The target was a DUF2808 domain-containing protein from Cyanophyceae.

Target sequence: MKGLISGSLSALILTTTSTAIAAPVNYEQINSQPSSQVALKINVPHITNSGIRNNNHFIRVAVVGMSLQDLMISVPSQMERFNGVRVRDKSGMDIAAKIEISQGNVSIIFEQPVAPGNSVEVQFTGVKMAVSTDKILLYGVTAKRVGLEGEIPIGTARIDIPN

Starting minibinder sequence: DSYYKNLKLGKLFAKQVIKILKKLIKKNPKYKQEYKFFKREIKKQFKKGPEYALYYAQNELYFYSQKLKAQ

Modelled complex:
Amino acid sequence: MKGLISGSLSALILTTTSTAIAAPVNYEQINSQPSSQVALKINVPHITNSGIRNNNHFIRVAVVGMSLQDLMISVPSQMERFNGVRVRDKSGMDIAAKIEISQGNVSIIFEQPVAPGNSVEVQFTGVKMAVSTDKILLYGVTAKRVGLEGEIPIGTARIDIPN
Amino acid sequence: DSYYKNLKLGKLFAKQVIKILKKLIKKNPKYKQEYKFFKREIKKQFKKGPEYALYYAQNELYFYSQKLKAQ
């Protein structure tokens, strides 16, 4: 068995090319809003992106027109639980906010209104999904703007569920 | 009167969204979830007021029209 050492190492390397190790990469799935919706929303916040990074779900909102005071997010029933909520600006810096989690809803109340030109990324960390045949997660997003009455529905964040 | 104008347009746009979603469901059943979600949400928005329903339905109409066009 002359090829024992070389053959065995080659076979081990081939079997340990570990498609499992190469397979566990940072999974990302990102849905972008069509660009022409920007023209329809020039005076209101709007969803620009949503997706999954590993076990984190994110929703990104562009702040336009008036400053953004609050966000309220209705979470889909397929989300069994999550560890926490982080809120970051376009530079990746944490935004100071009071996070209130209730049954099926997350309220984000900014300590200082988020100025136009910035963005808000809401990150649900450590997401655990309930077992489901559903193909998409749907988050309802509502915003309160400084100087305007009422909370306005700014859209639906859509996250495709990988098979 | 802006109340009644918003109500009329909100209902019109909501009907169009439903029509498009039904077409999308025929091509891909995954849109059944989005259909159920839209019906629930548009009802909530009408309860809040016709201006909210109009705004929501208008945005959803644009989004799903683009989805249908891309089929």

All structures and outcomes described here were predicted by a model, and none was measured in an experiment.

The starting design served as the first template, the best design so far on which each variant was built. Phe37Ala replaced a ring in binder helix 2 that lay against target strand residues Leu138 and Thr156. The result was a large predicted loss. The variant could not be placed reliably on the target, probably because a lone methyl group left much of this patch uncovered.

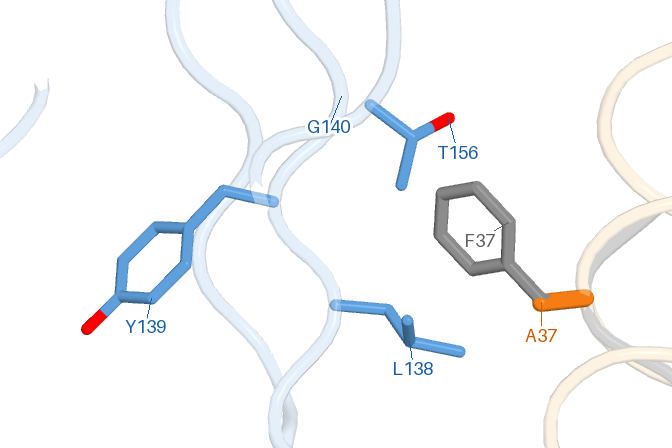
Phe37Ala laid onto the template's pose near target Leu138 and Thr156, with the old side chain gray, the new one orange and target residues blue. In every panel, a dashed line is a polar contact in that particular model; a bond that most other predictions lack is treated as absent in the text.

In binder helix 3, Glu60Gln changed a glutamate that formed a salt bridge with target Arg158. It was predicted to be strongly deleterious, and no dependable binding arrangement emerged. Glutamine has nearly the shape of glutamate but is neutral, which suggested that the negative charge was what mattered.

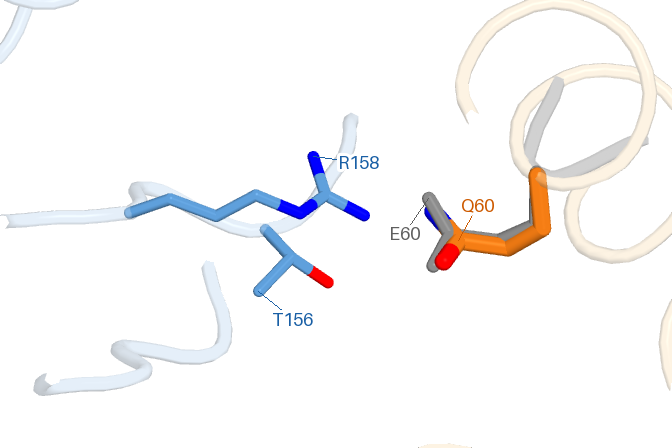
Glu60Gln overlaid on the template's pose, with target Thr156 and Arg158.

Phe63Tyr added a hydroxyl to a helix 3 ring that rested against target Arg158. Predicted affinity was much higher, and this variant became the template. The tyrosine kept the Arg158 contact and also reached target Pro34. As the binder repositioned, its Tyr55 met target Val38 and Ile42, and its Gln58 also met Val38. A ring with a polar tip may have suited the arginine's surroundings, although the benefit could also have come from the wider rearrangement.

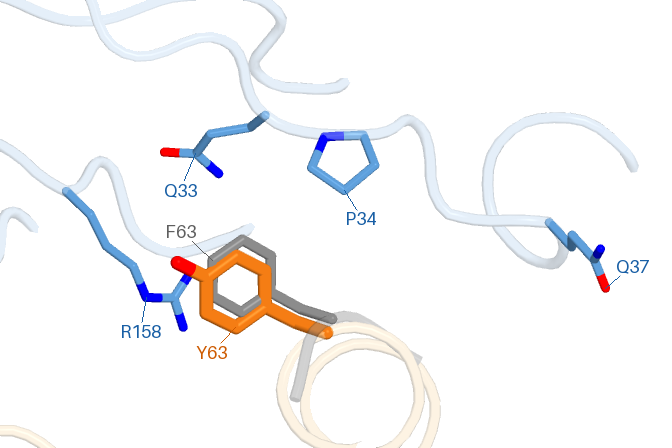
Phe63Tyr with target Gln33, Pro34, Gln37 and Arg158.

The neighbouring binder residue, Tyr64, was hydrogen-bonded to target Arg158, and Tyr64Glu put an acid in its place. This replacement was predicted to be very harmful. No trustworthy complex was obtained, even though glutamate can pair with arginine. The shorter side chain may have failed to reach, or its charge may have been unwelcome so close to binder Glu60.

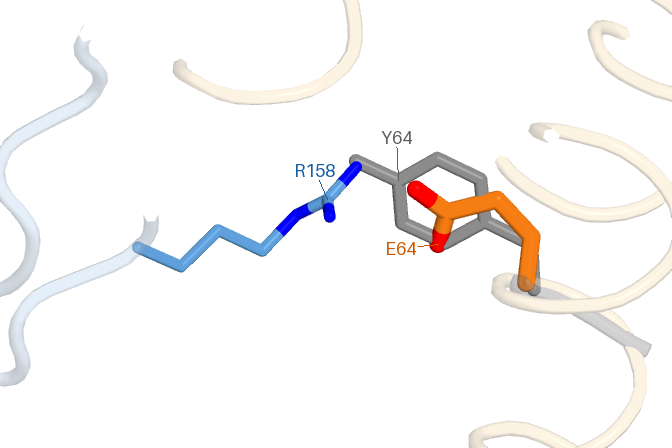
Tyr64Glu superimposed on the template's pose beside target Arg158.

Phe37Ile exchanged the binder ring covering target Leu138 and Thr156 for a branched aliphatic side chain. Predicted affinity was far lower, and the binder's position on the target was left uncertain. Taken with the alanine variant, this implied that hydrophobicity alone was insufficient and that the site favored the size or flat face of phenylalanine.

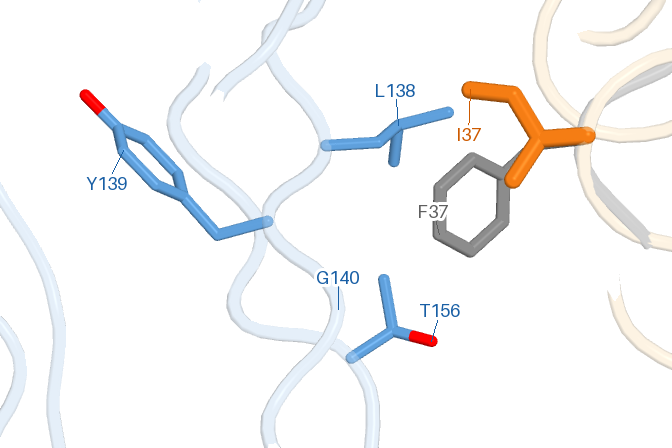
Phe37Ile laid onto the template's pose, with target Leu138, Tyr139, Gly140 and Thr156.

Glu60Gln was tried again, now on the template carrying Tyr63, where binder Glu60 still paired with target Arg158. A large predicted loss followed, once more without a reliable model of the complex. The improvement at position 63 apparently had not made the salt bridge dispensable.

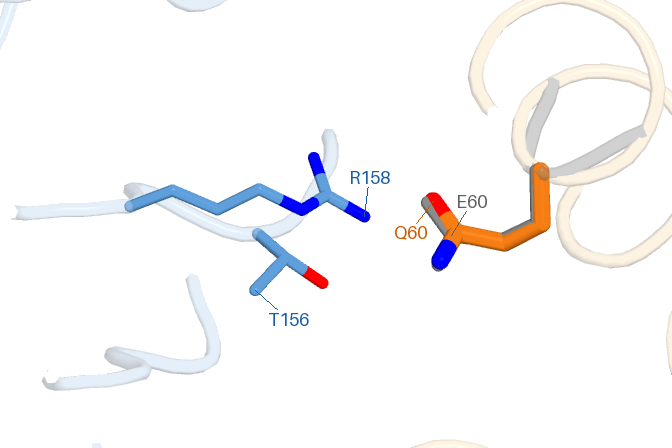
Glu60Gln overlaid on the pose of the Tyr63 template, near target Thr156 and Arg158.

Gln58Ala shortened a helix 3 residue that leaned on target Val38. The change was predicted to be highly deleterious. Alanine only grazed target Val25 and Leu40, and the binder moved. Its Phe13 picked up target Ile30, but its Tyr55 lost target Val38, while its Asn59 and Tyr62 both lost their hold on target Ser36. The glutamine may therefore have steadied an arrangement on which several neighbours depended.

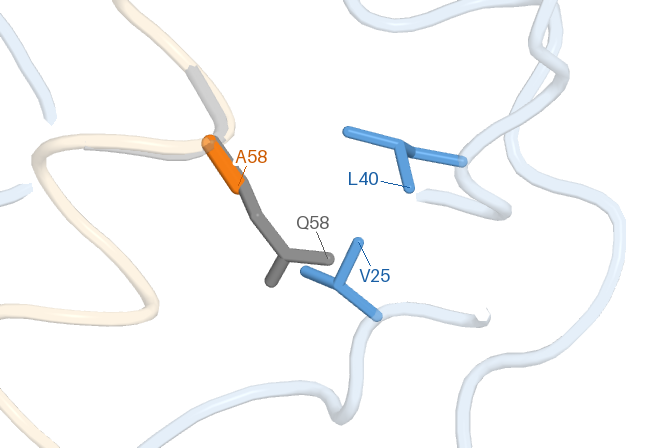
Gln58Ala with target Val25 and Leu40, the template binder laid onto the new pose.

Asn59Ile placed a nonpolar side chain where the helix 3 asparagine had touched target Ser36 and formed a hydrogen bond with it. It brought a predicted gain and was carried forward. Isoleucine settled against target Pro24 and Ile154 in an altered pose. Binder Glu51 and Tyr55 gained target Ile21, and binder Tyr52 gained target Gly150, while the contacts of binder Tyr55 and Gln58 in the target's Val38 and Ile42 region disappeared. Covering the hydrophobic Ile154 plausibly outweighed the lost hydrogen bond.

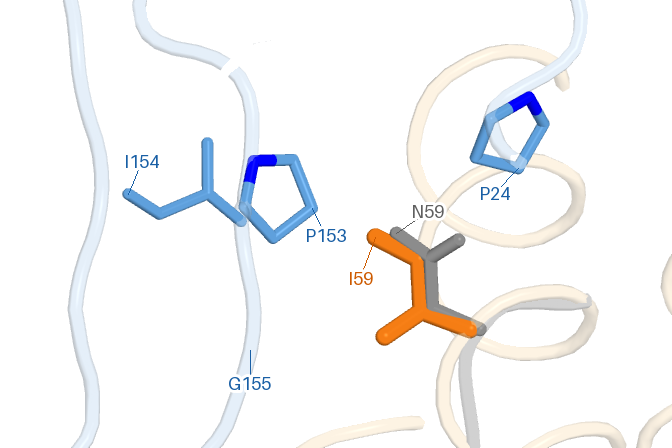
Asn59Ile with target Pro24, Pro153, Ile154 and Gly155, the previous binder laid onto the new pose.

In helix 2, Gln45Phe replaced a glutamine lying against target Pro153. It was predicted to be beneficial, so the template became Gln45Phe + Asn59Ile + Phe63Tyr. With some movement of the binder, the phenylalanine retained Pro153 and extended to target Thr142. Aromatic faces often stack well on proline, and the ring probably covered this strand surface better than a flexible amide had.

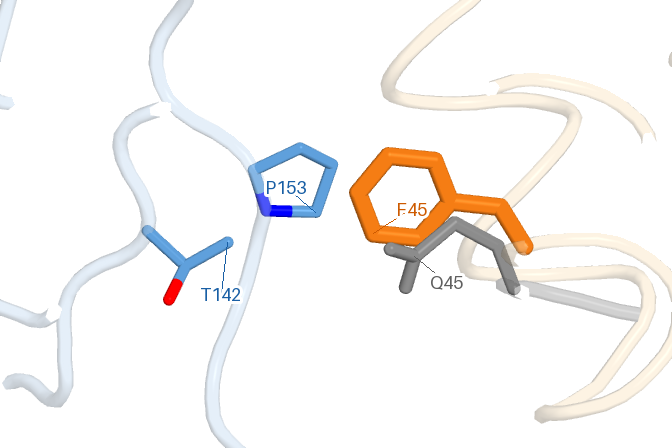
Gln45Phe beside target Thr142 and Pro153.

Gln66Tyr enlarged a residue near the end of helix 3 that only brushed target Ile5 and Leu9. The replacement was predicted to be neutral and was not kept. The binder adjusted and the tyrosine reached target Pro34, but this contact, perhaps too peripheral, made no evident difference.

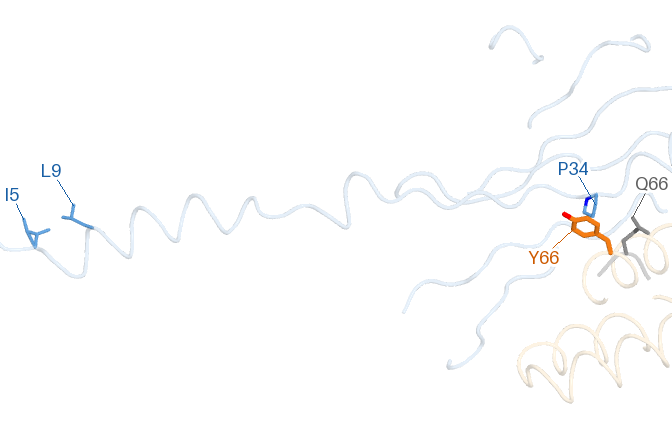
Gln66Tyr with target Ile5, Leu9 and Pro34.

Lys48Arg swapped one positive side chain for another at a helix 2 position that donated a hydrogen bond to the backbone of target Glu151. Predicted affinity was about the same, and the template kept its lysine. In the adjusted pose, arginine also bonded to that backbone and lay against Glu151. Either long donor seemed able to do the job.

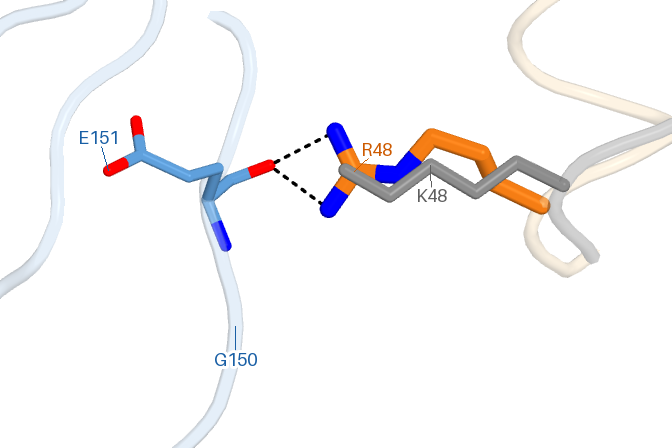
Lys48Arg next to target Gly150 and Glu151.

Binder Gln33, in helix 2, touched target Asp134 and Ile136 and hydrogen-bonded to the backbone of target Lys135 and Ile136. Trimming it with Gln33Ser was predicted to be harmless, though it offered no advantage and was not adopted. Serine formed a hydrogen bond with Asp134 instead, and as the binder moved, its Lys30 slipped off target Lys135. The new bond may have offset what was given up.

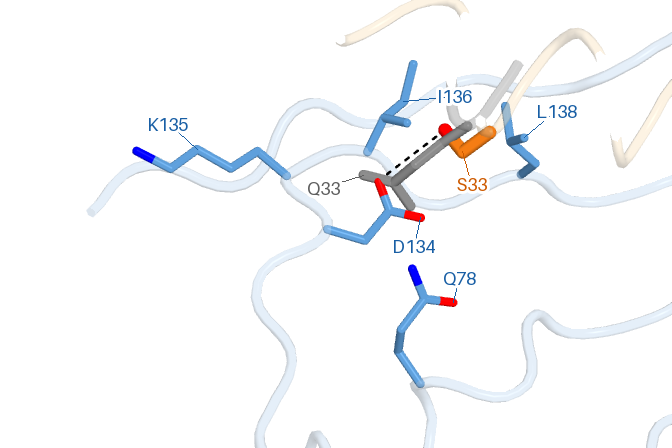
Gln33Ser with target Gln78, Asp134, Lys135, Ile136 and Leu138.

Lys30Leu removed the charge from a helix 2 residue that ran alongside target Lys135 and formed a salt bridge with target Asp160. The outcome was a predicted loss. Leucine preserved the Lys135 contact, and a change of pose brought binder Tyr62 to target Val25, but the pairing with Asp160 was gone. That missing charge interaction was the likeliest cause.

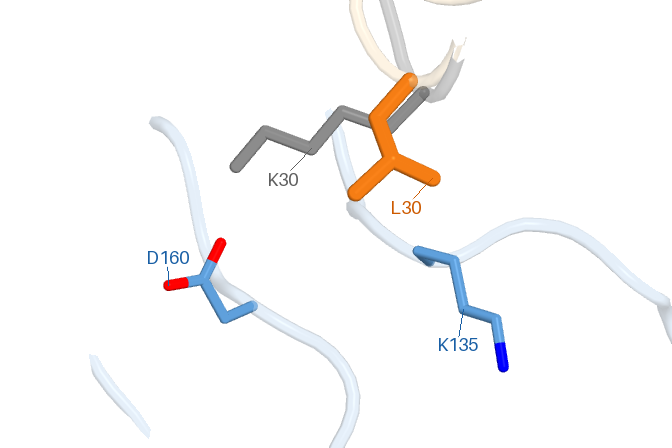
Lys30Leu near target Lys135 and Asp160.

One turn along the helix, Glu34Ile replaced a glutamate that both contacted target Ile136 and Leu138 and paired with target Arg158. Predicted affinity fell sharply. Isoleucine kept the hydrophobic contacts but could not form the salt bridge. The binder also reoriented, with its Lys30 leaving target Lys135, its Leu9 meeting target Leu12 and Thr16, and its Phe13 meeting target Leu9. The added contacts apparently could not make up for losing an acid beside Arg158.

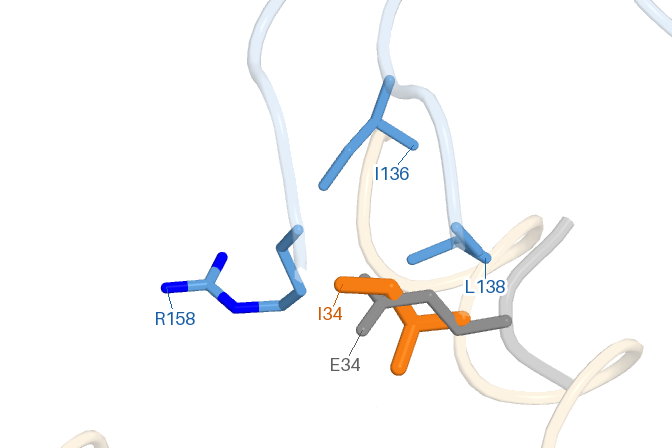
Glu34Ile with target Ile136, Leu138 and Arg158.

Tyr56Phe took the hydroxyl off a helix 3 ring that sat against target Pro153. There was neither a predicted gain nor a loss, and the template stayed as it was. Phenylalanine maintained the proline contact despite some movement of the binder, suggesting that the ring was the useful part of this residue.

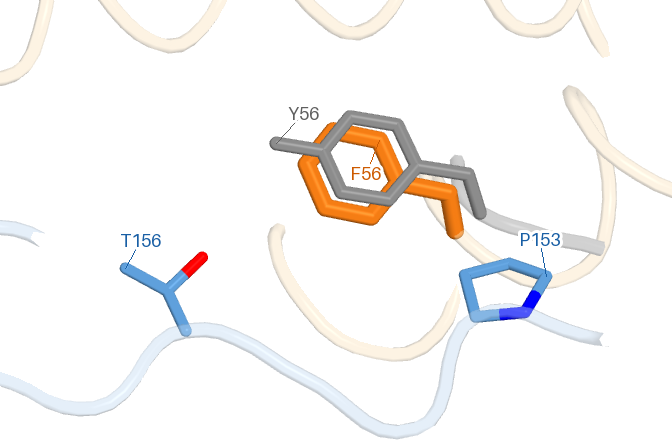
Tyr56Phe beside target Pro153 and Thr156.

Ile59Arg introduced a long, charged side chain where the binder's isoleucine covered target Ile154. It was predicted to be harmful. In a changed pose, arginine still touched Ile154 and added hydrogen bonds to the backbone of target Pro45 and Ile154, while binder Lys30 came away from target Lys135. Both asparagine and arginine thus fared worse than isoleucine here, possibly because their hydrogen bonds did not repay the cost of taking polar groups out of water.

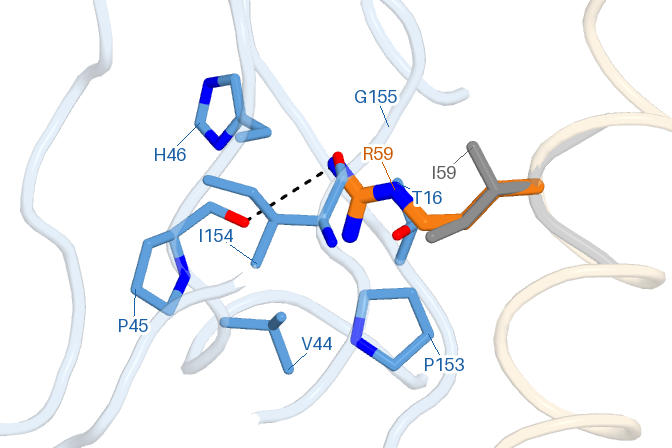
Ile59Arg with target Val44, Pro45, His46 and Ile154, the template binder laid onto the new pose.

Tyr62Val put a small branched residue in place of a helix 3 ring that contacted target Leu9. Predicted affinity was essentially unchanged, and the replacement was not retained. Valine found no consistent partner on the target, but the binder resettled so that its Gln58 met target Leu9. This neighbour may have compensated, or the original contact may have contributed little.

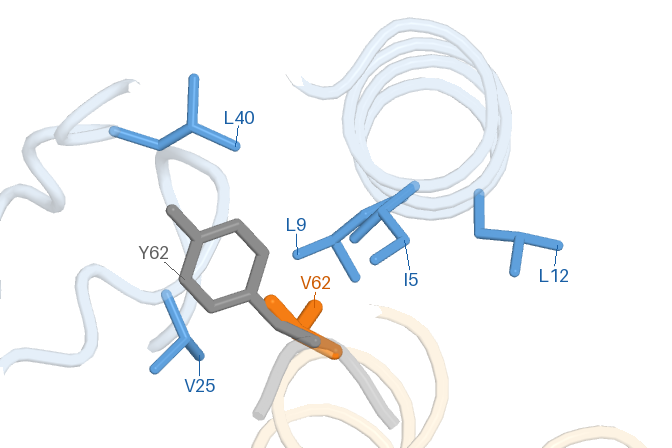
Tyr62Val with target Ile5, Leu9, Leu12, Val25 and Leu40.

Tyr52Trp widened a helix 3 ring that rested on target Glu151 and Ile152. This variant had lower predicted affinity than the template. Tryptophan held on to Ile152 but no longer lay against Glu151, and the binder sat differently. The bulkier indole probably fitted this spot less well than tyrosine.

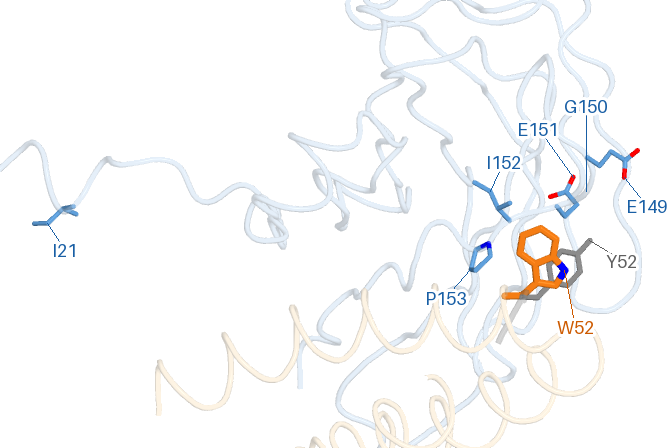
Tyr52Trp with target Ile21 and the stretch from Glu149 to Pro153.

Gln58Tyr placed a ring at a helix 3 position that, in this template, made only glancing contact with target Ala11 and Ile13. The replacement was predicted to be deleterious. Tyrosine lay against target Leu14 and Val25, and the accompanying movement let binder Tyr56 hydrogen-bond to target Thr156. These added contacts did not explain the loss.

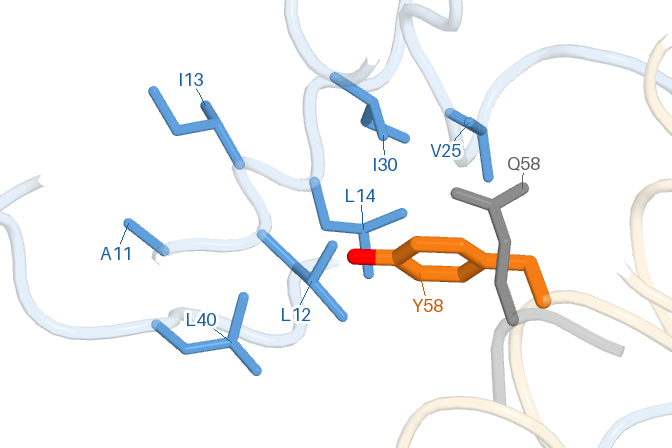
Gln58Tyr with target Ala11, Ile13, Leu14 and Val25.

The best design overall was Gln45Phe + Asn59Ile + Phe63Tyr, which had a confidently modelled interface and a large predicted gain over the starting design.

Final sequence: DSYYKNLKLGKLFAKQVIKILKKLIKKNPKYKQEYKFFKREIKKFFKKGPEYALYYAQIELYYYSQKLKAQ

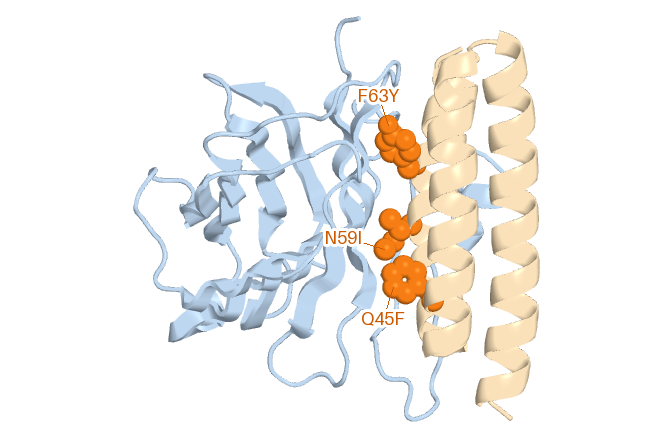
The final complex, with the target pale blue, the binder pale orange and the side chains of Gln45Phe + Asn59Ile + Phe63Tyr as orange spheres.

For this target, the predictions favored a binder whose helices 2 and 3 combined charge pairing with close nonpolar coverage of the target's strands. Target Arg158 was central, calling for acids at binder positions 34 and 60 and tyrosines at 63 and 64, while target Asp160 was best met by a positive residue at binder position 30. The preferred coverage came from binder Phe37 over target Leu138 and Thr156, binder Phe45 over target Thr142 and Pro153, binder Tyr52 on target Glu151 and Ile152, and binder Ile59 on target Ile154.

Binder positions 33, 48, 56, 62 and 66 each tolerated the one replacement tried, although those at 48 and 56 preserved the original chemistry. The predictions disfavored removing the salt bridges, giving up the rings at 37 or 64, enlarging the ring at 52, placing a polar residue at 59, and exchanging Gln58 for either alanine or tyrosine. Additional contacts alone were a poor guide to predicted affinity, especially when they came at the cost of a charge pair.